The target was a response regulator receiver domain-containing protein from Rhodoblastus: MSAICIIDDDCLIRLGIEMVLEDAGFRVRTFSSAAEFLQTGDFSDIDCILTDVEMPGGVTGLDLLAEMGGAAPACPIVVMTGKGEGSFRRAALALGARGYLEKPVPAPRLVAAVSDALRPAAPILAAE

The starting design was a 90-residue minibinder: SSPLDQKLFLFMKHMQSYIEENAALWADIRENDPEYKELEKLTSKELSDIFIDEVSKLTREELIAKLKDPDFVYKYALIVDVYWQKKFVN

The two are predicted to dock like this:
Amino acid sequence: MSAICIIDDDCLIRLGIEMVLEDAGFRVRTFSSAAEFLQTGDFSDIDCILTDVEMPGGVTGLDLLAEMGGAAPACPIVVMTGKGEGSFRRAALALGARGYLEKPVPAPRLVAAVSDALRPAAPILAAE
Amino acid sequence: SSPLDQKLFLFMKHMQSYIEENAALWADIRENDPEYKELEKLTSKELSDIFIDEVSKLTREELIAKLKDPDFVYKYALIVDVYWQKKFVN
């Protein structure tokens, strides 16, 4: 079961995404900021990060992406932005984001973006 | 996660479970219920302010008791479902 980390300072968005992803069969960990996430020190059980771009506390989702998405990233990072923040899309993709979502995000698109980030190329024909 | 976050999680999970267990009823409510249609006129912030304010006033124990009250559950399920549709369904 893939583990998804959600980073968003809006408690209702965080809870709603958690419920959507749990219903889709993912295990979820949540954080209210990128700084809180970085302070945990243990990311070994996380298969994908879903992060908001603009968060209080001095570390943005783009800062997190630059920090963790550089050389050989440990796990894929999907970025979410608020309405009208389309200018962040190119920066996120240039920093290696595996997906880019603009809020509000319909539940099927949320699940698809996470699923695509976890399996970027190979079909699962061998698993048959 | 904060005490408020924990209460909101409990509250939201309860409402979503109730709505899912009564899916045919709630499909009809979304299409035909006049109170639901009035709530759709509110912004998602206005909707969330209503239920966050209510939940924040209750202790965890008080919330658990309220979640056993069918009138409380129905009232706030309307608000939660409108909010959810705006945020995650469109």

The site centered on a target helix presenting hydrophobic Leu12, Ile13, Leu15, Met19 and Val20 around tiny Gly16, flanked by charged Arg14, Glu18, Glu22 and Asp23. Beside it ran the target's Pro104 to Ala107. The binder met this surface with helices 1, 4 and 6.

Structures and outcomes alike were computed, so every effect on binding here is a plausible prediction that nobody measured. Each candidate carried mutations in the binder and was compared with the parent sequence, the best design up to that point.

## Candidate 1

Phe9 to Met came with Phe51 to Met. Phe9, in helix 1, had rested on target Leu15 and Glu18, and Phe51, in helix 4, on target Leu12. The prediction was essentially unchanged, and the parent sequence stayed. Both methionines kept those contacts, suggesting that neither position strictly needed a ring.

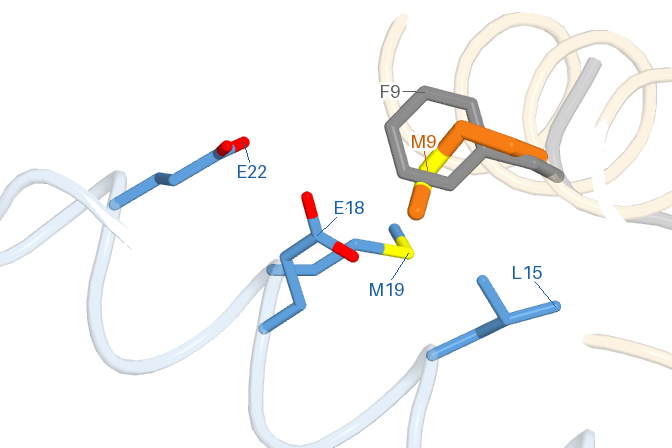
Phe9 to Met, with the old side chain gray, the new one orange, and target Leu15, Glu18, Met19 and Glu22 blue. These views use one predicted model apiece and draw its polar contacts as dashes; only those that persist from model to model count as bonds in the text.

## Candidate 2

Met12 to Gln was paired with Phe88 to His. Met12, in helix 1, had grazed target Met19. Phe88, in helix 6, had covered target Gly16 and made a backbone-to-backbone hydrogen bond with target Ala107. The result was a large predicted loss. The binder could not be placed reliably, perhaps because both replacements were more polar.

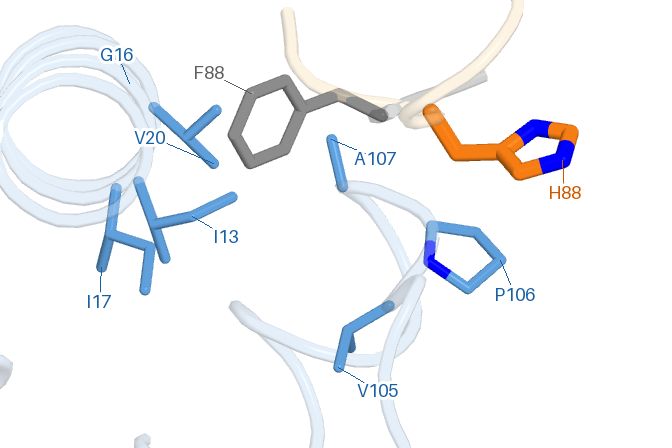
Phe88 to His, overlaid on the parent's pose, near target Ile13, Gly16 and Ala107.

## Candidate 3

Phe51 to Asp replaced the ring lying against target Leu12. It underperformed in silico, and its position on the target was uncertain. A carboxylate beside leucine probably gave up water without finding a polar partner.

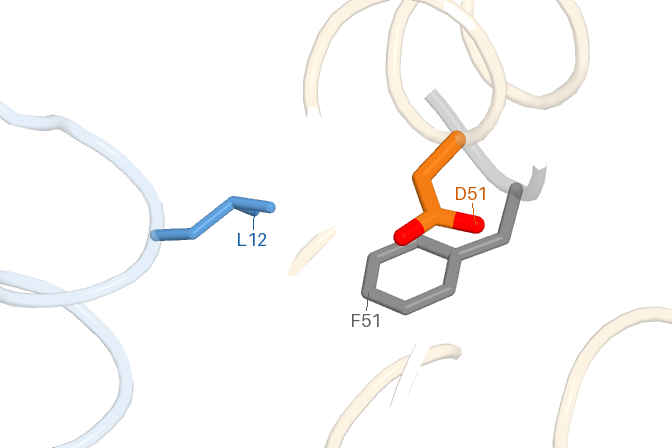
Phe51 to Asp beside target Leu12.

## Candidate 4

Lys87 to Asn shortened a helix 6 residue that had leaned on target Ile13. This brought a predicted gain and became the parent sequence. Asn87 only brushed target Ile13, Pro104 and Val105, while binder Phe88 now reached Ile13. The smaller, neutral side chain may have let the neighboring ring settle in.

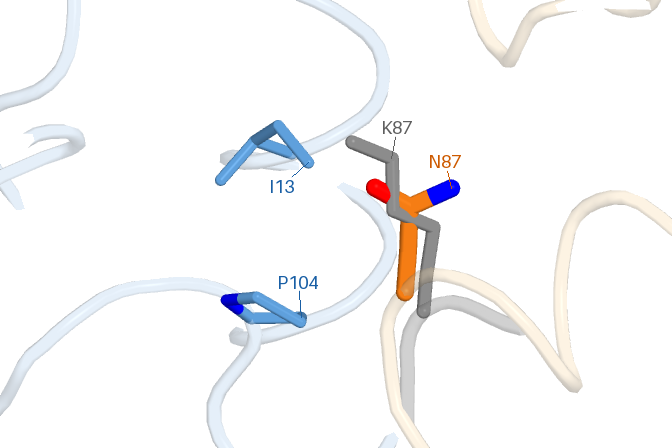
Lys87 to Asn near target Ile13 and Pro104.

## Candidate 5

Asp5 to Trp and Phe9 to Ile both altered helix 1. Asp5 had touched target Cys11 and formed a salt bridge with Arg14, while Phe9 had met target Leu15 and Glu18. The pair underperformed in silico. Trp5 lay against target Cys11 and Leu15, and Ile9 kept only Leu15. The added hydrophobic contact apparently could not make up for the salt bridge and the Glu18 contact, though the two effects were not separated.

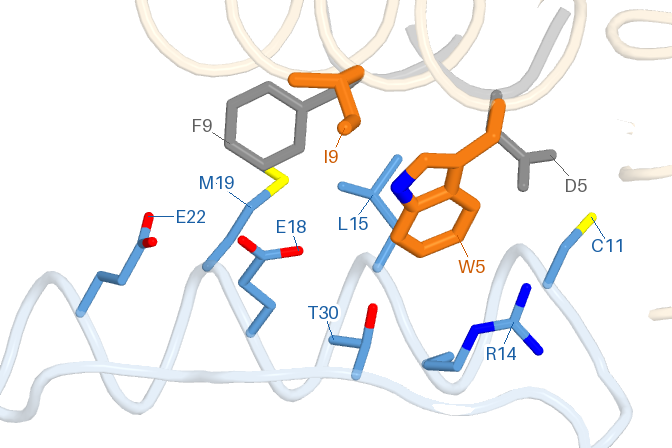
Asp5 to Trp and Phe9 to Ile, with target Cys11, Arg14, Leu15 and Glu18.

## Candidate 6

Val89 to Leu lengthened a loop residue that had skimmed target Pro106. A predicted loss followed. Leu89 skimmed target Ala107 instead, a marginal shift that did not explain the outcome.

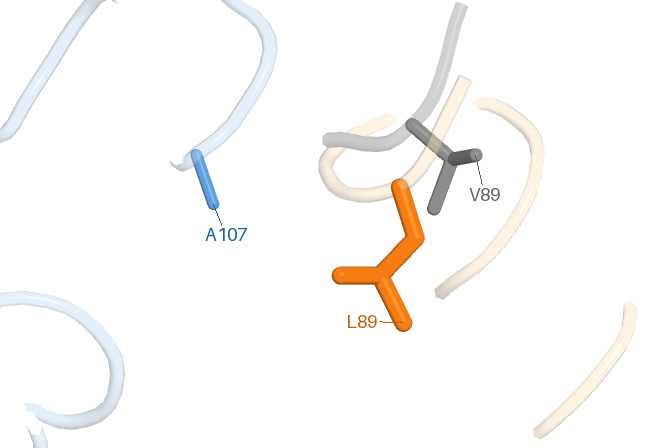
Val89 to Leu beside target Ala107.

## Candidate 7

Ile52 to Leu accompanied Val89 to Trp. Ile52, in helix 4, had pressed on target Leu12, and Val89 had just reached target Pro106. This candidate underperformed in silico. With no dependable model of the complex, either the altered branching or the added bulk could have been responsible.

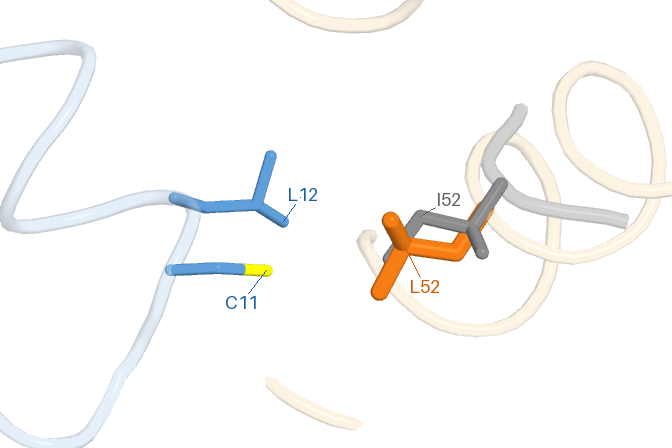
Ile52 to Leu near target Cys11 and Leu12.

## Candidate 8

Phe51 to Met returned alone, again replacing the ring on target Leu12. It outperformed the parent sequence in silico and was carried forward. Met51 held that contact, binder Leu8 and Ser48 joined it, and Leu8 also met target Leu15, although binder Lys13 left target Met19. A flexible hydrophobic chain plausibly let the helices close around Leu12. Candidate 1 had also changed position 9 and lacked Asn87, which might account for its different result.

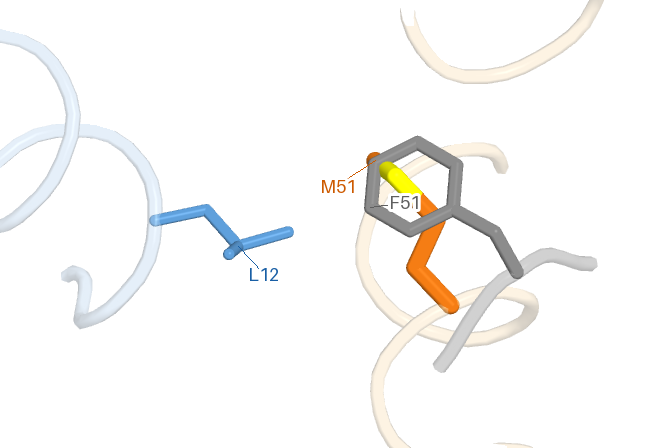
Phe51 to Met beside target Leu12.

## Candidate 9

Asn87 to Pro was combined with Phe88 to Tyr. By now Asn87 rested on target Ile13, and Phe88 covered target Ile13, Gly16 and Ile17 while bonding to Ala107. The predicted loss was large, with no reliable placement. Proline may have distorted the helix end, or the hydroxyl may have suited the nonpolar patch poorly.

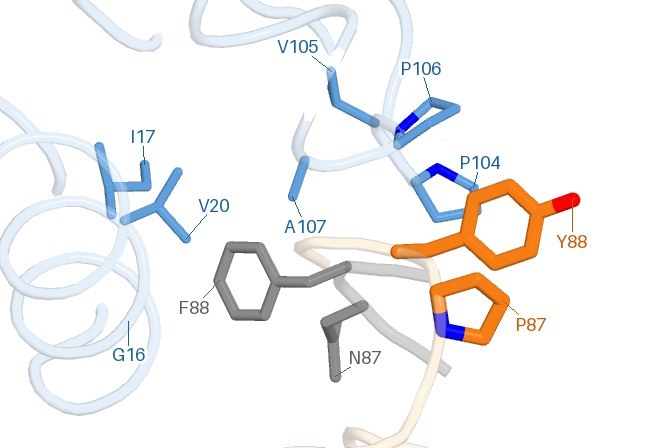
Asn87 to Pro and Phe88 to Tyr, with target Gly16, Ile17, Val20 and Ala107.

## Candidate 10

Glu31 to Lys reversed a charge in helix 2, at a position with no consistent target contact. It was neutral in silico and was not kept. Lys31 likewise found no steady partner, presumably lying too far from the site to matter.

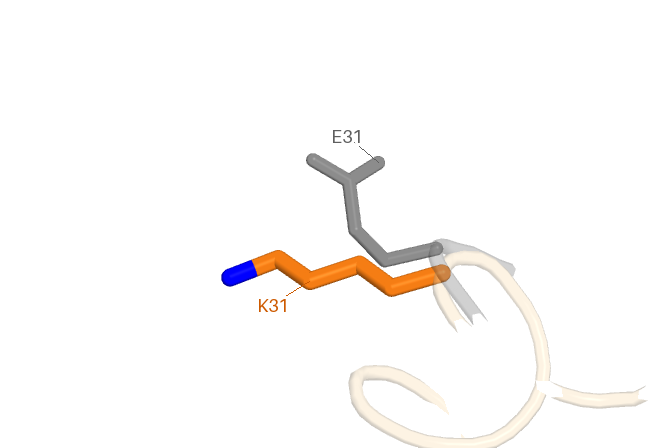
Glu31 to Lys, with no target residue close enough to draw.

## Candidate 11

Phe88 to Met exchanged only the ring over target Ile13, Gly16 and Ile17. It underperformed severely in silico, leaving the binding arrangement uncertain. Glycine has no side chain, so it leaves a shallow hollow on a helix, which a flat ring probably filled better than a flexible chain.

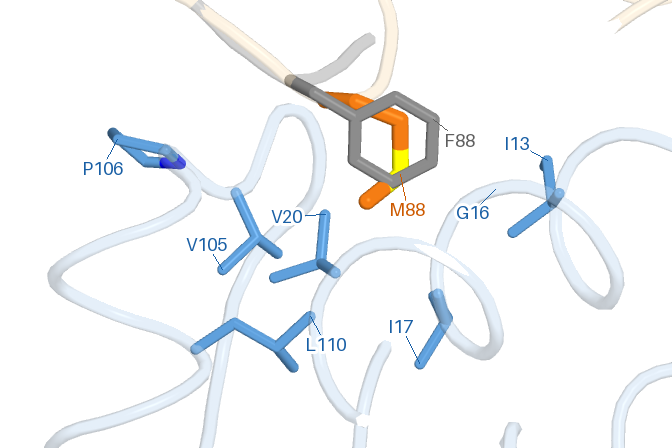
Phe88 to Met near target Ile13, Gly16, Ile17 and Leu110.

## Candidate 12

Ile52 to Val came with Phe88 to Tyr. Ile52 had contacted target Cys11 and Leu12, and Phe88 the hollow at target Gly16. Together they produced a large predicted loss. Val52 kept only Leu12. Tyr88 retained the bond to target Ala107, reached Val20 and hydrogen-bonded to the Ile13 backbone, but binder Phe9 and Met12 both came off target Met19. Accommodating the hydroxyl may have shifted the binder, although the shorter valine could also have contributed.

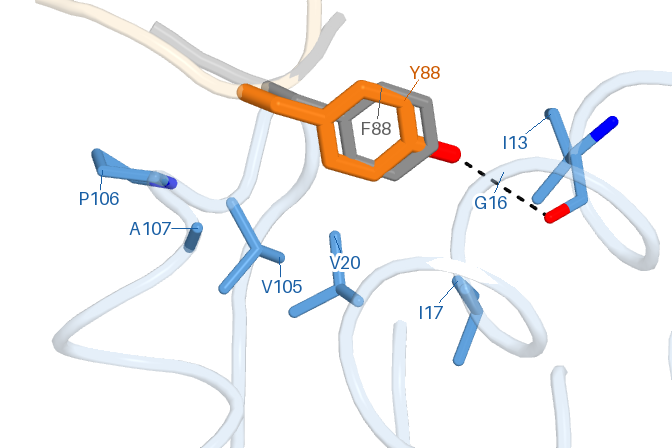
Phe88 to Tyr among target Ile13, Gly16, Ile17, Val20 and Ala107.

## Candidate 13

Phe88 to Ile put a branched chain in place of the ring at target Gly16. It fell far below the parent sequence in silico. Ile88 touched target Gly16 and Ile17 but lost Ile13 and the backbone bond to Ala107, and binder Ile52 slipped off target Leu12. Hydrophobicity alone seemed insufficient, since the side chain's shape probably helped position the backbone.

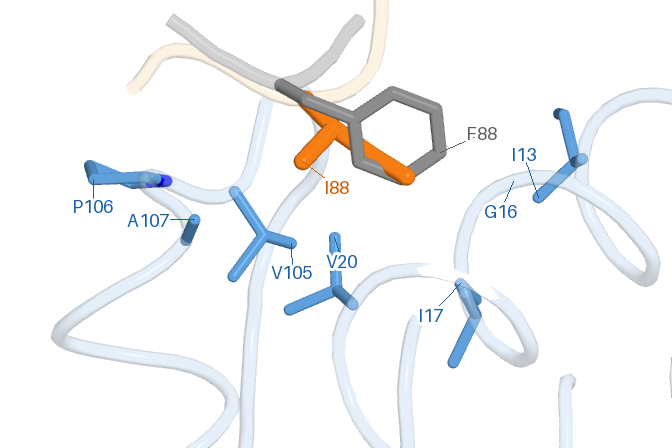
Phe88 to Ile with target Ile13, Gly16, Ile17 and Ala107.

## Candidate 14

Asn87 to Met and Phe88 to Trp enlarged two neighbors on target Ile13, the second of which also covered Gly16 and Ile17. The outcome was a predicted loss. Both positions kept their contacts, including the bond to target Ala107, so the local picture offered little explanation. Farther away, binder Phe9 lost target Met19 as binder Lys13 regained it.

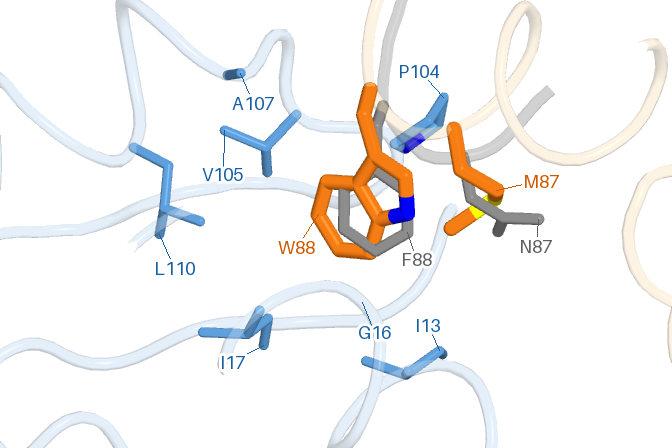
Asn87 to Met and Phe88 to Trp near target Ile13, Gly16, Ile17 and Ala107.

## Candidate 15

Ile52 to Ser placed a small polar group where isoleucine had met target Cys11 and Leu12. It underperformed in silico. Ser52 scarcely reached Leu12, likely leaving that hydrophobic side chain less well covered.

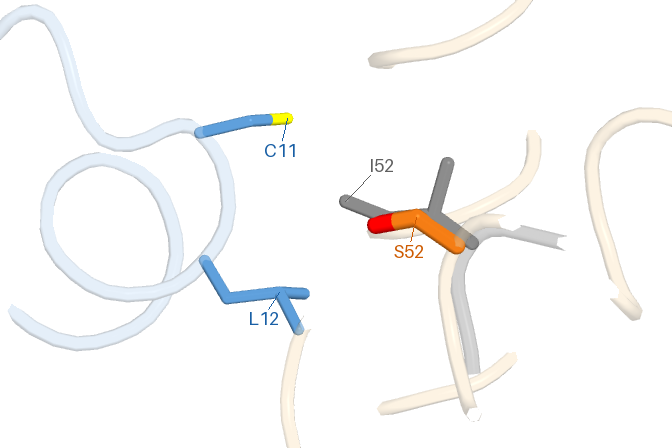
Ile52 to Ser beside target Cys11 and Leu12.

## Candidate 16

Phe9 to Tyr was joined by Gln16 to Phe in helix 1. Both old residues had touched target Met19, with Phe9 also on Leu15 and Glu18. No appreciable change was predicted, so the parent sequence remained. Those contacts survived, and Tyr9 added a hydrogen bond to target Glu22. That bond may have been worth little, or Phe16 may have offset it.

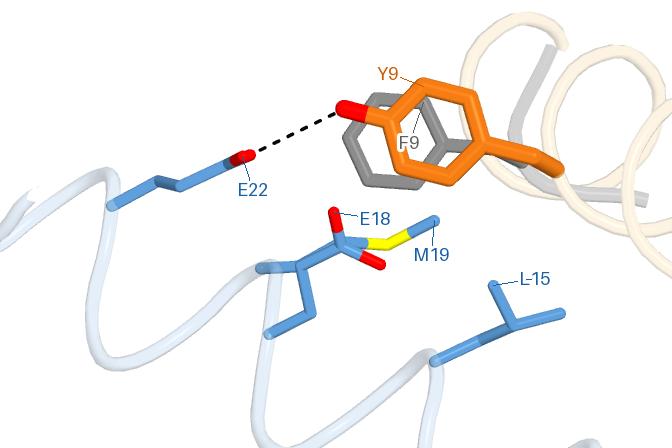
Phe9 to Tyr with target Leu15, Glu18, Met19 and Glu22.

## Candidate 17

Leu8 to Pro changed a helix 1 residue spanning target Leu12 and Leu15. A large predicted loss resulted. Pro8 touched only target Cys11, and binder Phe9 lost target Met19. Proline lacks the amide hydrogen that a helix uses for bonding, so it probably disturbed the backbone as well as removing leucine's packing.

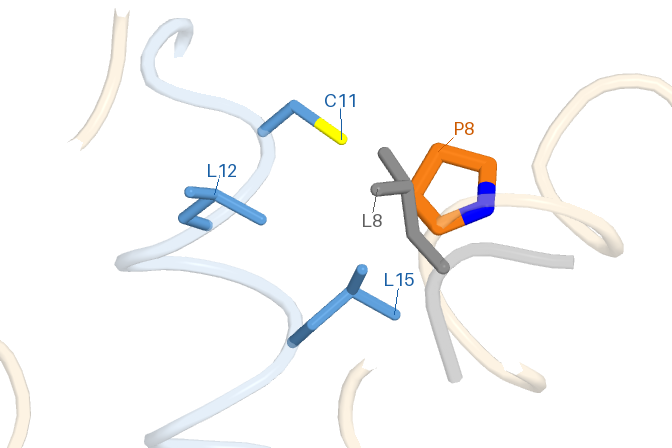
Leu8 to Pro near target Cys11, Leu12 and Leu15.

## Candidate 18

Tyr83 to Trp enlarged a helix 6 ring that had lain on target Leu12 and Ile13 and hydrogen-bonded to the latter's backbone. It outperformed the parent sequence in silico and replaced it. Trp83 kept both packing contacts without the bond. Binder Phe88 traded target Ile13 for Val20, and binder Lys13 returned to target Met19. The broader ring and adjusted fit apparently outweighed the hydrogen bond.

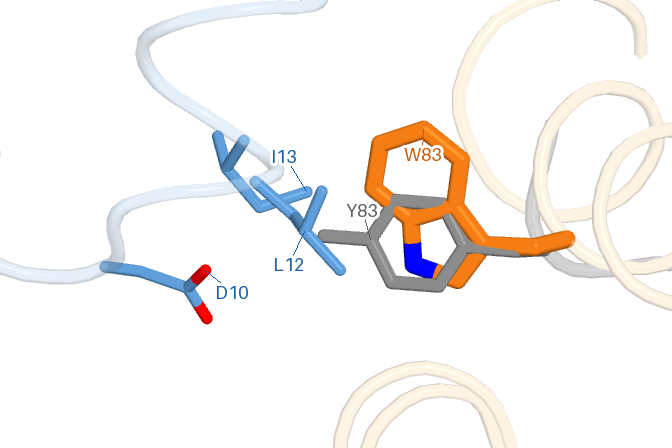
Tyr83 to Trp beside target Asp10, Leu12 and Ile13.

## Candidate 19

Phe9 to Tyr was paired with Val80 to Phe. Phe9 had rested on target Leu15 and Glu18, while Val80, in helix 6, had no lasting target contact. The pair gave a predicted gain and was kept. Tyr9 added target Met19 and a hydrogen bond to Glu22, Phe80 grazed Met19, and binder Lys13 formed a salt bridge with target Asp23. Better pairing along this acidic edge may have helped, but neither mutation was tested alone, and Tyr9 had been part of a neutral pair in candidate 16.

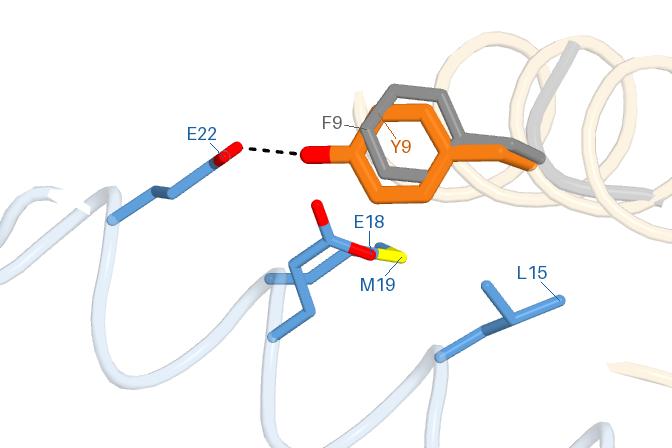
Phe9 to Tyr facing target Leu15, Glu18, Met19 and Glu22.

## What the predictions favored

Candidate 19 was the best overall and far outperformed the start in silico. It carried Lys87 to Asn, Phe51 to Met, Tyr83 to Trp, Phe9 to Tyr and Val80 to Phe.

Its sequence was: SSPLDQKLYLFMKHMQSYIEENAALWADIRENDPEYKELEKLTSKELSDIMIDEVSKLTREELIAKLKDPDFVYKYALIFDVWWQKNFVN

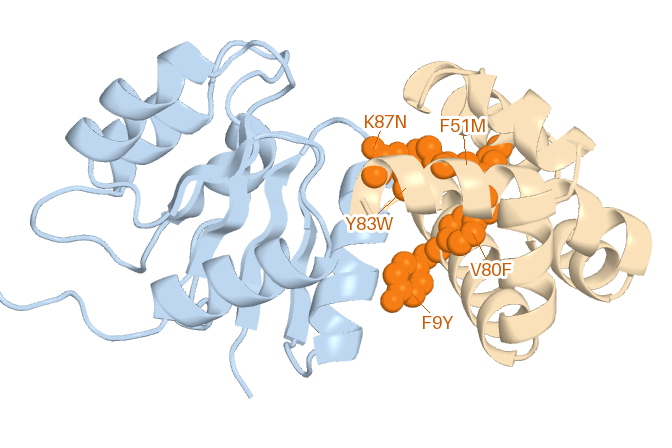
The whole final complex, with the target pale blue, the binder pale orange, and side chains that differ from the start as orange spheres.

The predictions favored an aromatic cluster on binder helix 6. Phe88 lay over target Gly16, Ile17, Val20 and Leu110, with its backbone bonded to Ala107. Binder Trp83 covered target Leu12 and Ile13, and Trp84, which was never varied, spanned target Gly16, Met19 and Val20. Beside them, compact Asn87 was preferred to lysine.

Around target Leu12, they favored a hydrophobic collar of binder Leu8, flexible Met51 and branched Ile52. Along the charged rim, the best model paired binder Asp5 with target Arg14, Tyr9 with target Glu22, and Lys13 and Gln16 with target Asp23, though the separate worth of these pairs was untested.

The predictions disfavored every candidate that replaced Phe88, even with another hydrophobic residue. They also argued against aspartate or serine in the collar, proline in the contacting helices, and larger residues at binder position 89.